# Shaping a nanobody against a Tumebacillus repeat protein

The target is the tetratricopeptide repeat group 5 domain-containing protein from Tumebacillus, possibly just one domain of it: MLSTTYHFLFDVEPALVCAHPDLDGLHCLAERLYQKGKLQQAEQLFLQALAHPELDVHTETKVSVLEHLGLIATRNKLYEDAVQYFELALQAIDQA

The starting binder is a 120-residue nanobody (VHH): QVQLQESGGGLVQAGGSLRLSCAASGSNLRIYRTGWYRQAPGKQRELLASILLGDLTAYADSVKDRFTISRDNAKNTVYLQINSLKPEDTAVYYCNSRTYSDDEPPESYWGQGTQVTVSS

Structure prediction before any mutation:
């Protein structure tokens, strides 16, 4: 369900970047934006993935989302946020 | 711009309970984290609980058995239920919310606080 809307808003091609809708698509696009240095846009999509109802059953994706949010928070000097993200990532690993 | 208004504080006897509210208003309410803090006279402000997108919650060890953070998205309001109150919980309680946007760093907003006073 990732549409041309994501391409239009985030300057990435949906068919070339991420083919899957839903959680996997959000995570894939967020990672590509992160790699391109588009941190605020990547953060927006990682936060959408964090709110996704299926995240809890996809442990690797949940850990990746939380770790990236922690790294972005660190870059923004939001150190309390970063610690909380990394702690939540560790909890997700421990509960797997 | 986001404005936060705390309410629900007051005087309560030890063992009692209060529900604090943090109501958000303003434009562009893209809030991804709201935290509850408190500050007693002469002490540093401390983080008590936070709630993130996806209703992920975190608590300070000192309060995790007695405090519960929750959110009502329809009212743009975050609550802190504070139970089994002790005189040591007497403080001004503040909420802080952080916002996100496409092209700018997150912004942080504080309320003005609500007083909680716990008598013996």
């Amino acid at each position: 369900m990732l549409s041309t809307t994501y391409h239009f808003l985030f300057d990435v091609e949906p068919a070339l970047v991420c083919a899957h809708p839903d959680l996997d698509g959000l995570h894939c696009l967020a990672e590509r934006l992160y790699q391109k240095g588009k941190l605020q846009q990547a953060e927006q999509l990682f936060l959408q993935a964090l709110a996704h109802p299926e995240l809890d059953v996809h442990t690797e994706t949940k850990v990746s989302v939380l770790e990236h949010l922690g790294l972005i928070a660190t870059r923004n000097k939001l150190y309390e946020d970063a610690v909380q993200y990394f702690e939540l990532a560790l909890q997700a690993i421990d509960q797997a | 711009q986001v404005q936060l208004q705390e309410s629900g504080g007051g005087l309560v006897q030890a063992g009692g309970s209060l529900r604090l509210s943090c109501a958000a208003s303003g434009s562009n309410l893209r809030i991804y984290r709201t935290g509850w803090y408190r500050q007693a006279p002469g002490k540093q402000r401390e983080l008590l609980a936070s709630i993130l997108l996806g209703d992920l919650t975190a608590y300070a060890d000192s309060v995790k058995d007695r405090f519960t953070i929750s959110r009502d998205n329809a009212k743009n309001t975050v609550y802190l239920q504070i139970n089994s109150l002790k005189p040591e919980d007497t403080a001004v309680y503040y909420c802080n919310s952080r916002t996100y946007s496409d092209d700018e760093p997150p912004e942080s907003y504080w309320g003005q606080g609500t007083q909680v006073t716990v008598s013996s």

The site is largely helical. Target Leu47, Leu50, Ala51, Tyr85 and Leu88 offer a hydrophobic surface, beside a polar stretch formed by Glu80, Asp81 and Gln84 and a loop carrying Leu78. The nanobody meets it with all three binding loops (CDR1, CDR2 and CDR3) and part of its framework. Residues are numbered sequentially along each chain, without an antibody numbering scheme.

All structures here are models, and every effect on binding is a prediction drawn from them, not a measurement. Each round modifies the best design so far and is compared with it.

## Around target Asp81, Gln84 and Leu78

Round 1 changes binder Ser50 to Phe in CDR2, and predicted affinity decreases. The serine donates or accepts a hydrogen bond with target Gln84. Phenylalanine cannot do so and needs much more room, which may be why the variant has no reliable modeled pose.

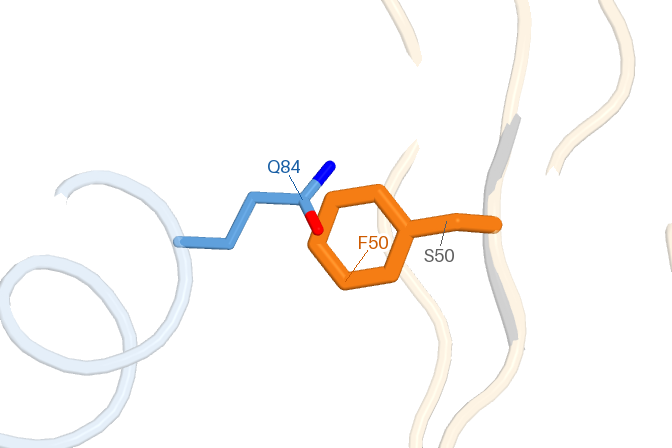
Ser50 to Phe near target Gln84, overlaid on the earlier pose, with the old side chain gray, the new one orange and target residues blue. Throughout, dashed lines are the polar contacts of just the one model drawn; the text goes by what most predictions agree on, which may be fewer bonds.

In round 2, Tyr32 to Thr in CDR1 has a negative predicted effect. The tyrosine rests against target Leu47 and hydrogen-bonds to Asp81. Threonine keeps a hydroxyl but is probably too short to serve both partners, and the binder's placement becomes uncertain.

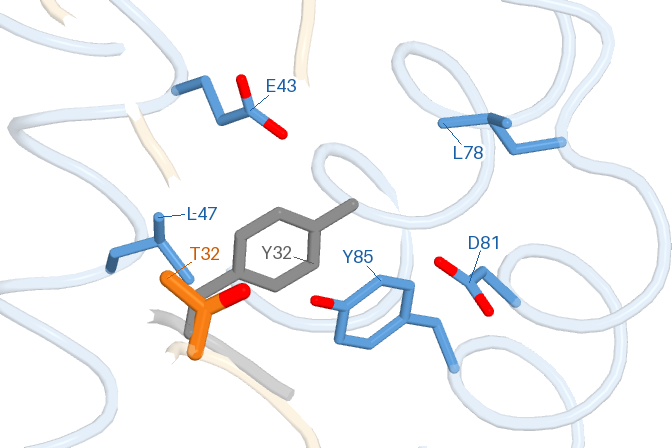
Tyr32 to Thr, with target Leu47, Asp81 and Tyr85.

Round 3 pairs Arg98 to Tyr with Asp102 to His, both in CDR3, and is predicted to destabilize the complex. Arg98 lies against target Leu78 and forms salt bridges with Glu80 and Asp81, whereas Asp102 only grazes Gln40, Gln41 and Gln44. Losing a positive charge beside acidic residues is a plausible cause, but the pose is unresolved and the substitutions cannot be separated.

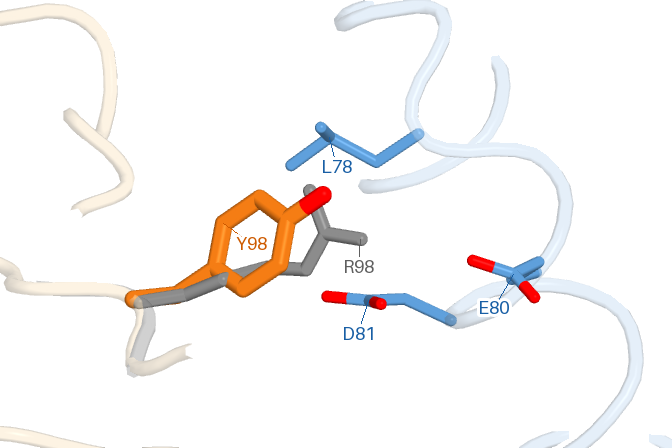
Arg98 to Tyr, overlaid on the earlier pose beside target Leu78, Glu80 and Asp81.

Predicted affinity decreases in round 4, with Pro106 to Val in CDR3. The proline sits against target Leu78, and no dependable pose emerges without it. Valine is also nonpolar, so the missing feature may be proline's ring and the restraint it places on the loop.

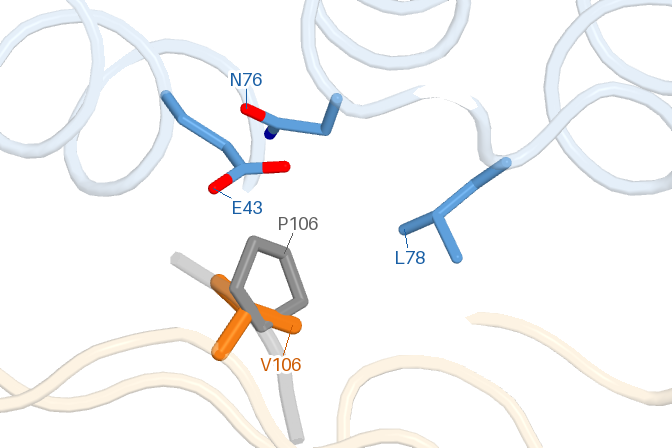
Pro106 to Val, overlaid on the earlier pose near target Glu43, Asn76 and Leu78.

Round 5 tries Tyr32 to Leu, and the predicted effect is negative. Leucine could in principle cover target Leu47, but it has no polar group for Asp81. The model finds no convincing arrangement, suggesting that hydrophobicity alone is insufficient here.

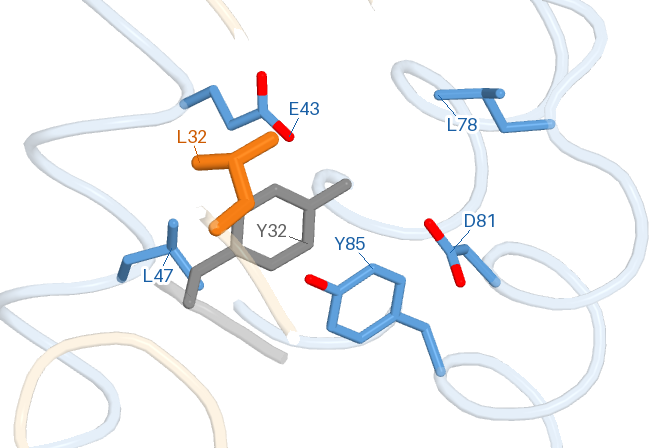
Tyr32 to Leu, with target Leu47, Asp81 and Tyr85.

Tyr32 to Gly, in round 6, is predicted to destabilize the complex. Glycine removes the side chain that reaches target Leu47 and Asp81, and the pose is again uncertain. Together, these replacements suggest that this pose favors a ring bearing a polar group at position 32. The starting design remains the best design so far.

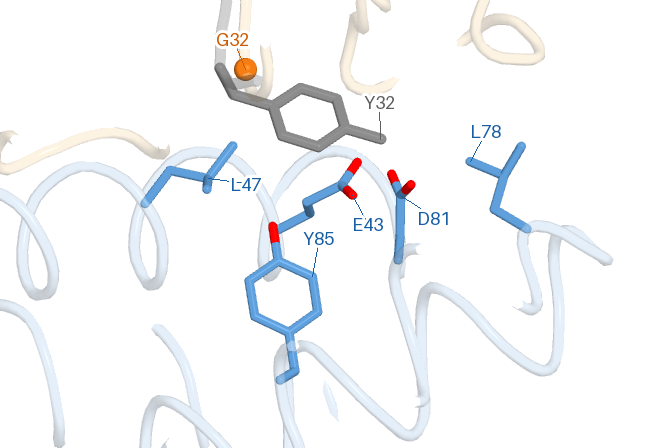
Tyr32 to Gly, overlaid on the earlier pose near target Leu47, Asp81 and Tyr85.

## CDR1 and the rim of the site

Round 7 changes Asn28 to Ser in CDR1, and predicted affinity increases. Neither residue makes a lasting contact with the target. Elsewhere, the binder's framework Leu47 gains packing against target Glu80, while binder Leu56 loses contact with target Leu88. An indirect effect through loop shape is possible, but the contacts do not explain the gain. Ser28 is carried forward.

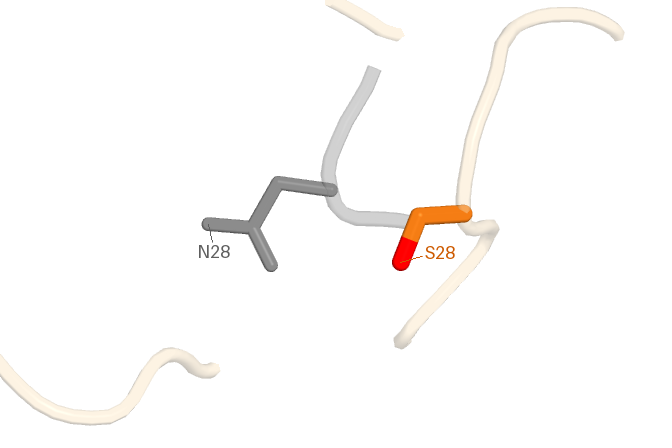
Asn28 to Ser, with no target residue near enough to draw.

In round 8, Arg30 to Asn in CDR1 comes with Pro106 to Asn in CDR3, and predicted affinity decreases sharply. Arg30 only brushes target Gln44, while Pro106 contacts Leu78. The variant cannot be placed reliably. This fits the earlier hint that the proline matters, although the change at position 30 may contribute.

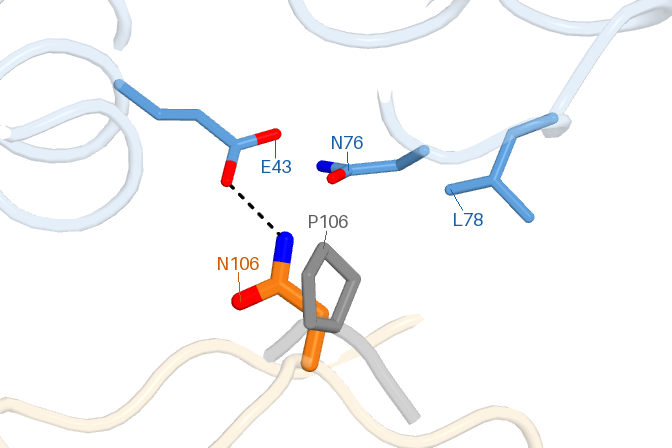
Pro106 to Asn, with target Glu43, Asn76 and Leu78.

## CDR2 and the surface at target Leu47, Leu50 and Ala51

Round 9 combines Tyr32 to Ile with Leu53 to Ile in CDR2, and the predicted effect is strongly negative. Both original residues touch target Leu47, and the tyrosine also bonds to Asp81. Isoleucine cannot make that hydrogen bond, and its branching near the backbone may fit poorly at either position. With no trustworthy pose, the loss cannot be apportioned.

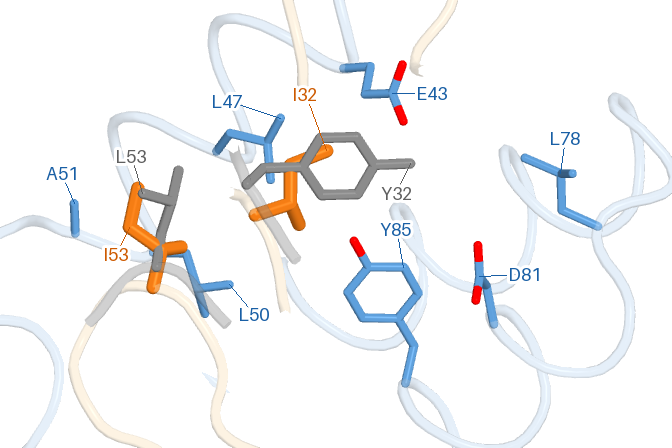
Tyr32 to Ile and Leu53 to Ile, with target Leu47, Leu50, Ala51 and Asp81.

Leu53 to Pro, in round 10, is predicted to stabilize the complex greatly. Where the leucine by now reaches only target Leu47, proline nestles against Leu47, Leu50 and Ala51. Its compact, nonpolar ring probably suits this surface, and it may also hold CDR2 in a useful shape.

The pose shifts as well. Binder Tyr32 loses its contacts with target Leu47 and Asp81, and binder Arg33 gives up a hydrogen bond to Gln84 while gaining packing against Tyr85. The binder's own Leu47 adds a backbone hydrogen bond to target Glu80 and packs against Asp81. The best design so far now carries Ser28 and Pro53.

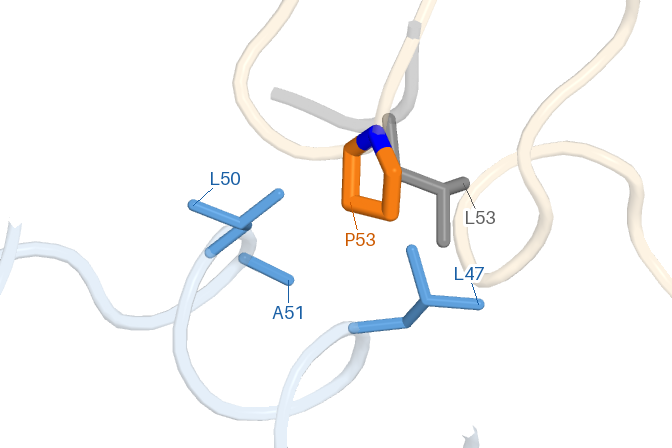
Leu53 to Pro, with target Leu47, Leu50 and Ala51.

Round 11 makes two CDR2 substitutions, Pro53 to Gly and Ala58 to Asn, and predicted affinity decreases steeply. Glycine removes the ring that covers target Leu47, Leu50 and Ala51. Asparagine puts a larger, polar group where alanine fits against target Gln84 and Leu88. Either could account for the lack of a settled pose.

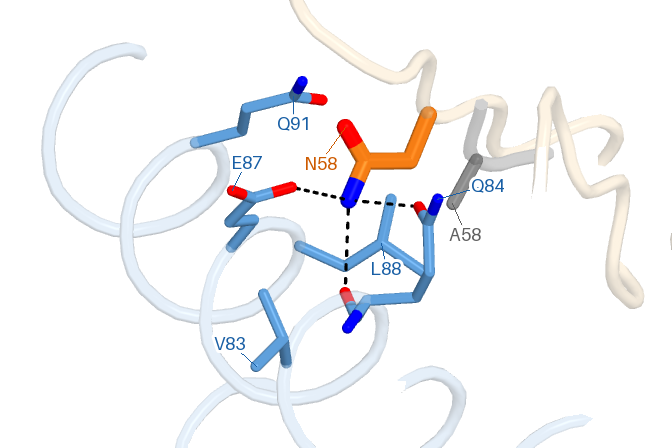
Ala58 to Asn, with target Gln84, Glu87 and Leu88.

The pairing of Pro53 to Glu with Thr99 to Ile in CDR3, in round 12, is predicted to destabilize the complex severely. Thr99 makes only glancing contact with target Gln40 and Glu43, whereas Pro53 covers the hydrophobic surface. A charged glutamate is likely a poor match there, though the pose is uncertain and the isoleucine is not tested alone.

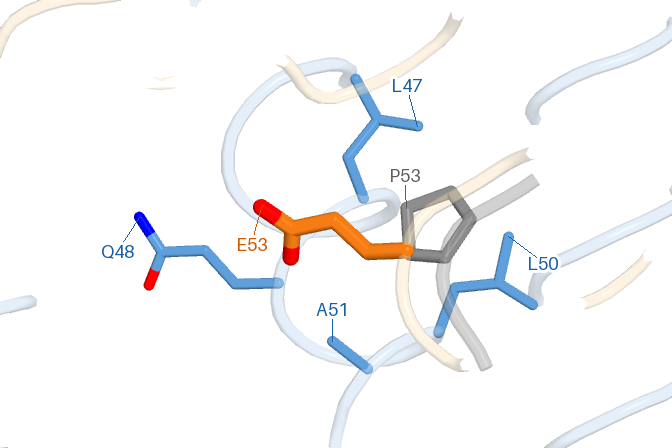
Pro53 to Glu, with target Leu47, Leu50 and Ala51.

## CDR3 and CDR1 beside target Leu78 and Asp81

Round 13 changes Tyr100 to Glu in CDR3, with a negative predicted effect. In the shifted pose, the tyrosine leans on target Leu78. Glutamate keeps no steady contact, and binder Arg33 also loses its packing against target Tyr85. A broad aromatic side chain seems to suit this spot better than an acid does.

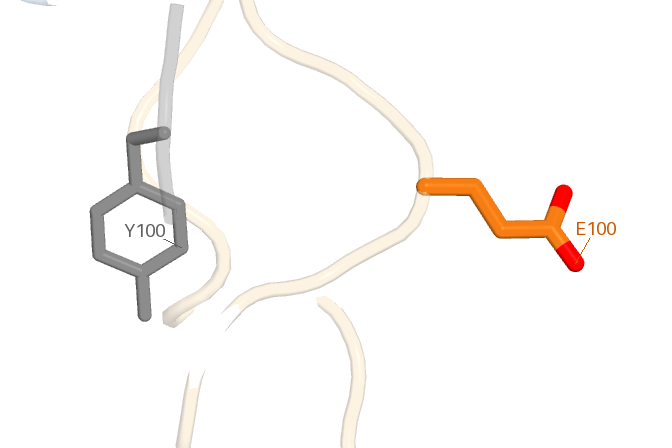
Tyr100 to Glu, with the earlier binder overlaid on the new pose and no target residue close enough to draw.

With Arg33 to Met in CDR1, round 14 sees predicted affinity decrease greatly. The arginine forms a salt bridge with target Asp81 and packs against both that residue and Tyr85. Methionine offers a long, flexible chain without the charge, and yields no credible pose. This single substitution points to positive charge as the important feature.

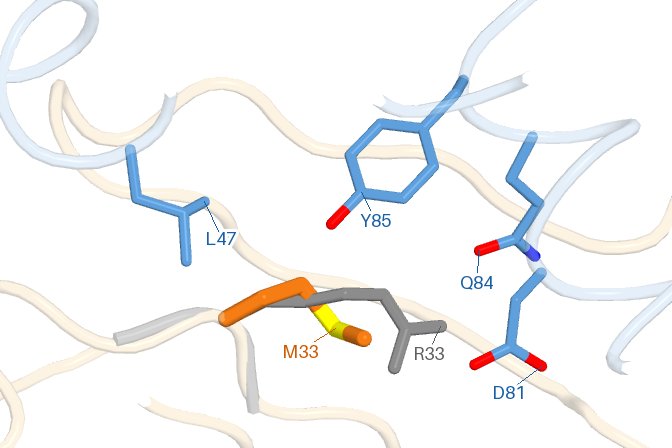
Arg33 to Met, overlaid on the earlier pose near target Asp81, Gln84 and Tyr85.

Round 15 introduces Arg98 to Thr and Ser101 to Asn in CDR3, and the predicted effect is strongly negative. By this stage Arg98 contacts target Leu78 without its earlier salt bridges, and Ser101 scarcely reaches Gln40. The variant's placement is unresolved. Arginine's reach, or its charge near an acidic surface, may matter, but neither substitution at position 98 is tested alone.

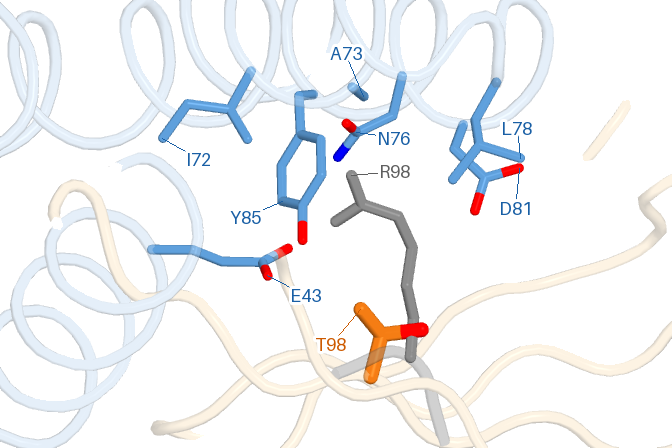
Arg98 to Thr, overlaid on the earlier pose near target Asn76, Leu78 and Asp81.

In round 16, Tyr32 to His and Arg33 to Lys are made together in CDR1, and predicted affinity increases. Tyr32 has had no steady contact since the pose shifted, and histidine, another polar ring, lightly touches target Leu47. Lysine preserves the salt bridge to Asp81 and the packing against Tyr85, consistent with a need for positive charge. These small contact changes do not show which substitution brings the gain. Both are carried forward.

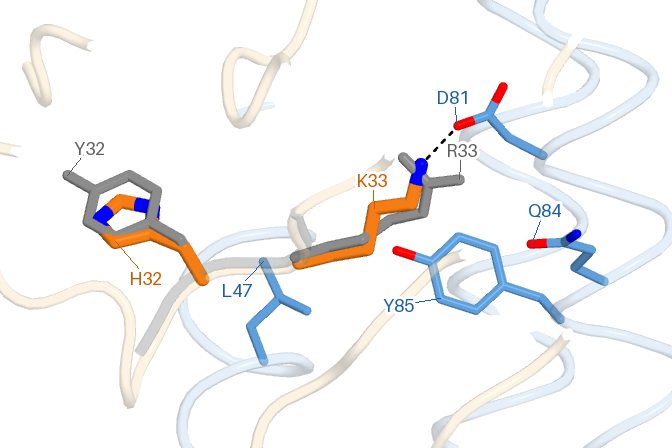
Tyr32 to His and Arg33 to Lys, with target Leu47, Asp81, Gln84 and Tyr85.

## The flanks at target Lys62 and Asn76

Round 17 changes Leu56 to Met in CDR2, and predicted affinity is essentially unchanged. The leucine now lies against target Lys62 and Leu66. Methionine retains those contacts and also reaches Leu50, so either hydrophobic chain appears acceptable, and added contact need not mean added benefit. Leu56 stays.

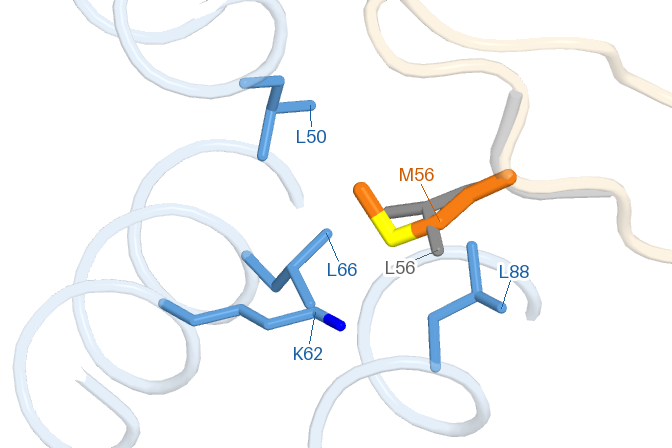
Leu56 to Met, with target Leu50, Lys62 and Leu66.

Asp103 to Gly in CDR3, in round 18, has a roughly neutral predicted effect. The aspartate just skims target Asn76, and glycine is similarly marginal beside Asn76 and Lys77. This side chain probably contributes little, and the substitution is not kept.

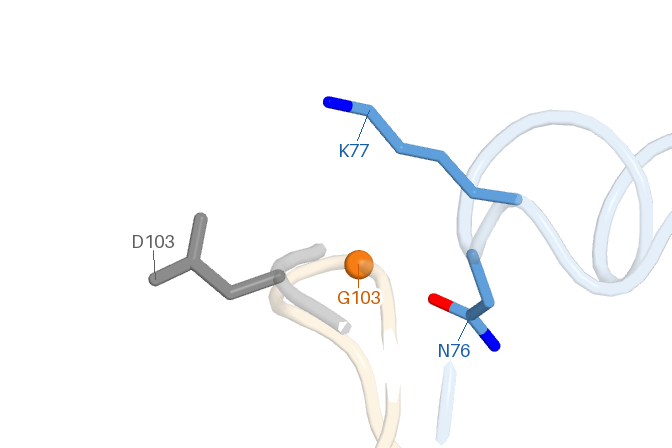
Asp103 to Gly, with target Asn76 and Lys77.

## The whole interface

The best design overall comes from round 16 and carries Asn28 to Ser, Tyr32 to His, Arg33 to Lys and Leu53 to Pro. Its predicted affinity is far higher than that of the starting binder, and its interface is modeled with confidence.

Its sequence is: QVQLQESGGGLVQAGGSLRLSCAASGSSLRIHKTGWYRQAPGKQRELLASILPGDLTAYADSVKDRFTISRDNAKNTVYLQINSLKPEDTAVYYCNSRTYSDDEPPESYWGQGTQVTVSS

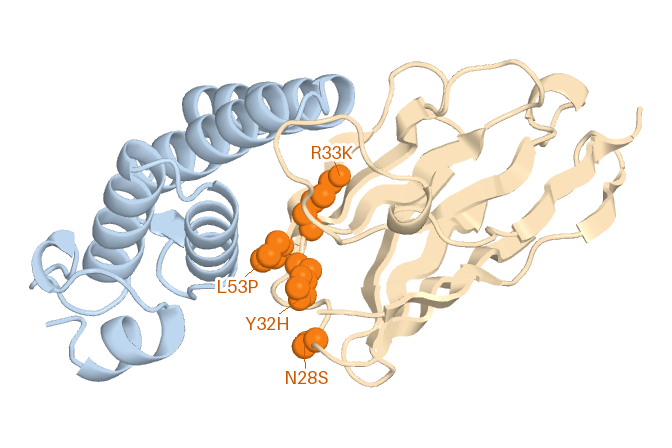
The final complex, with the target pale blue, the binder pale orange and side chains that differ from the start as orange spheres.

The predictions favor nonpolar CDR2 side chains over the target's hydrophobic surface. Binder Pro53, the source of the largest single gain, covers target Leu47, Leu50 and Ala51. Binder Leu52 packs against Leu50, Tyr85 and Leu88, and Ala58 against Gln84 and Leu88. Position 56 accepts leucine or methionine beside target Lys62 and Leu66.

At the polar stretch, the models favor a positive side chain at binder position 33, paired with target Asp81, and a small hydrogen-bonding one at position 50, facing Gln84. The framework takes part too: binder Tyr37 hydrogen-bonds to Asp81, and the backbone of binder Leu47 to Glu80. In CDR3, Thr99 rests against target Glu43, and Tyr100 makes a backbone hydrogen bond to Asn76.

The predictions argue against removing the charge at binder position 33, placing a bulky nonpolar group at 50 or putting an acid at 100. Lessons from the earlier pose favor keeping Pro106 and a polar ring at 32. More tentatively, since the evidence comes from paired substitutions, they favor retaining Arg98 and Ala58 and avoiding glycine or glutamate at 53.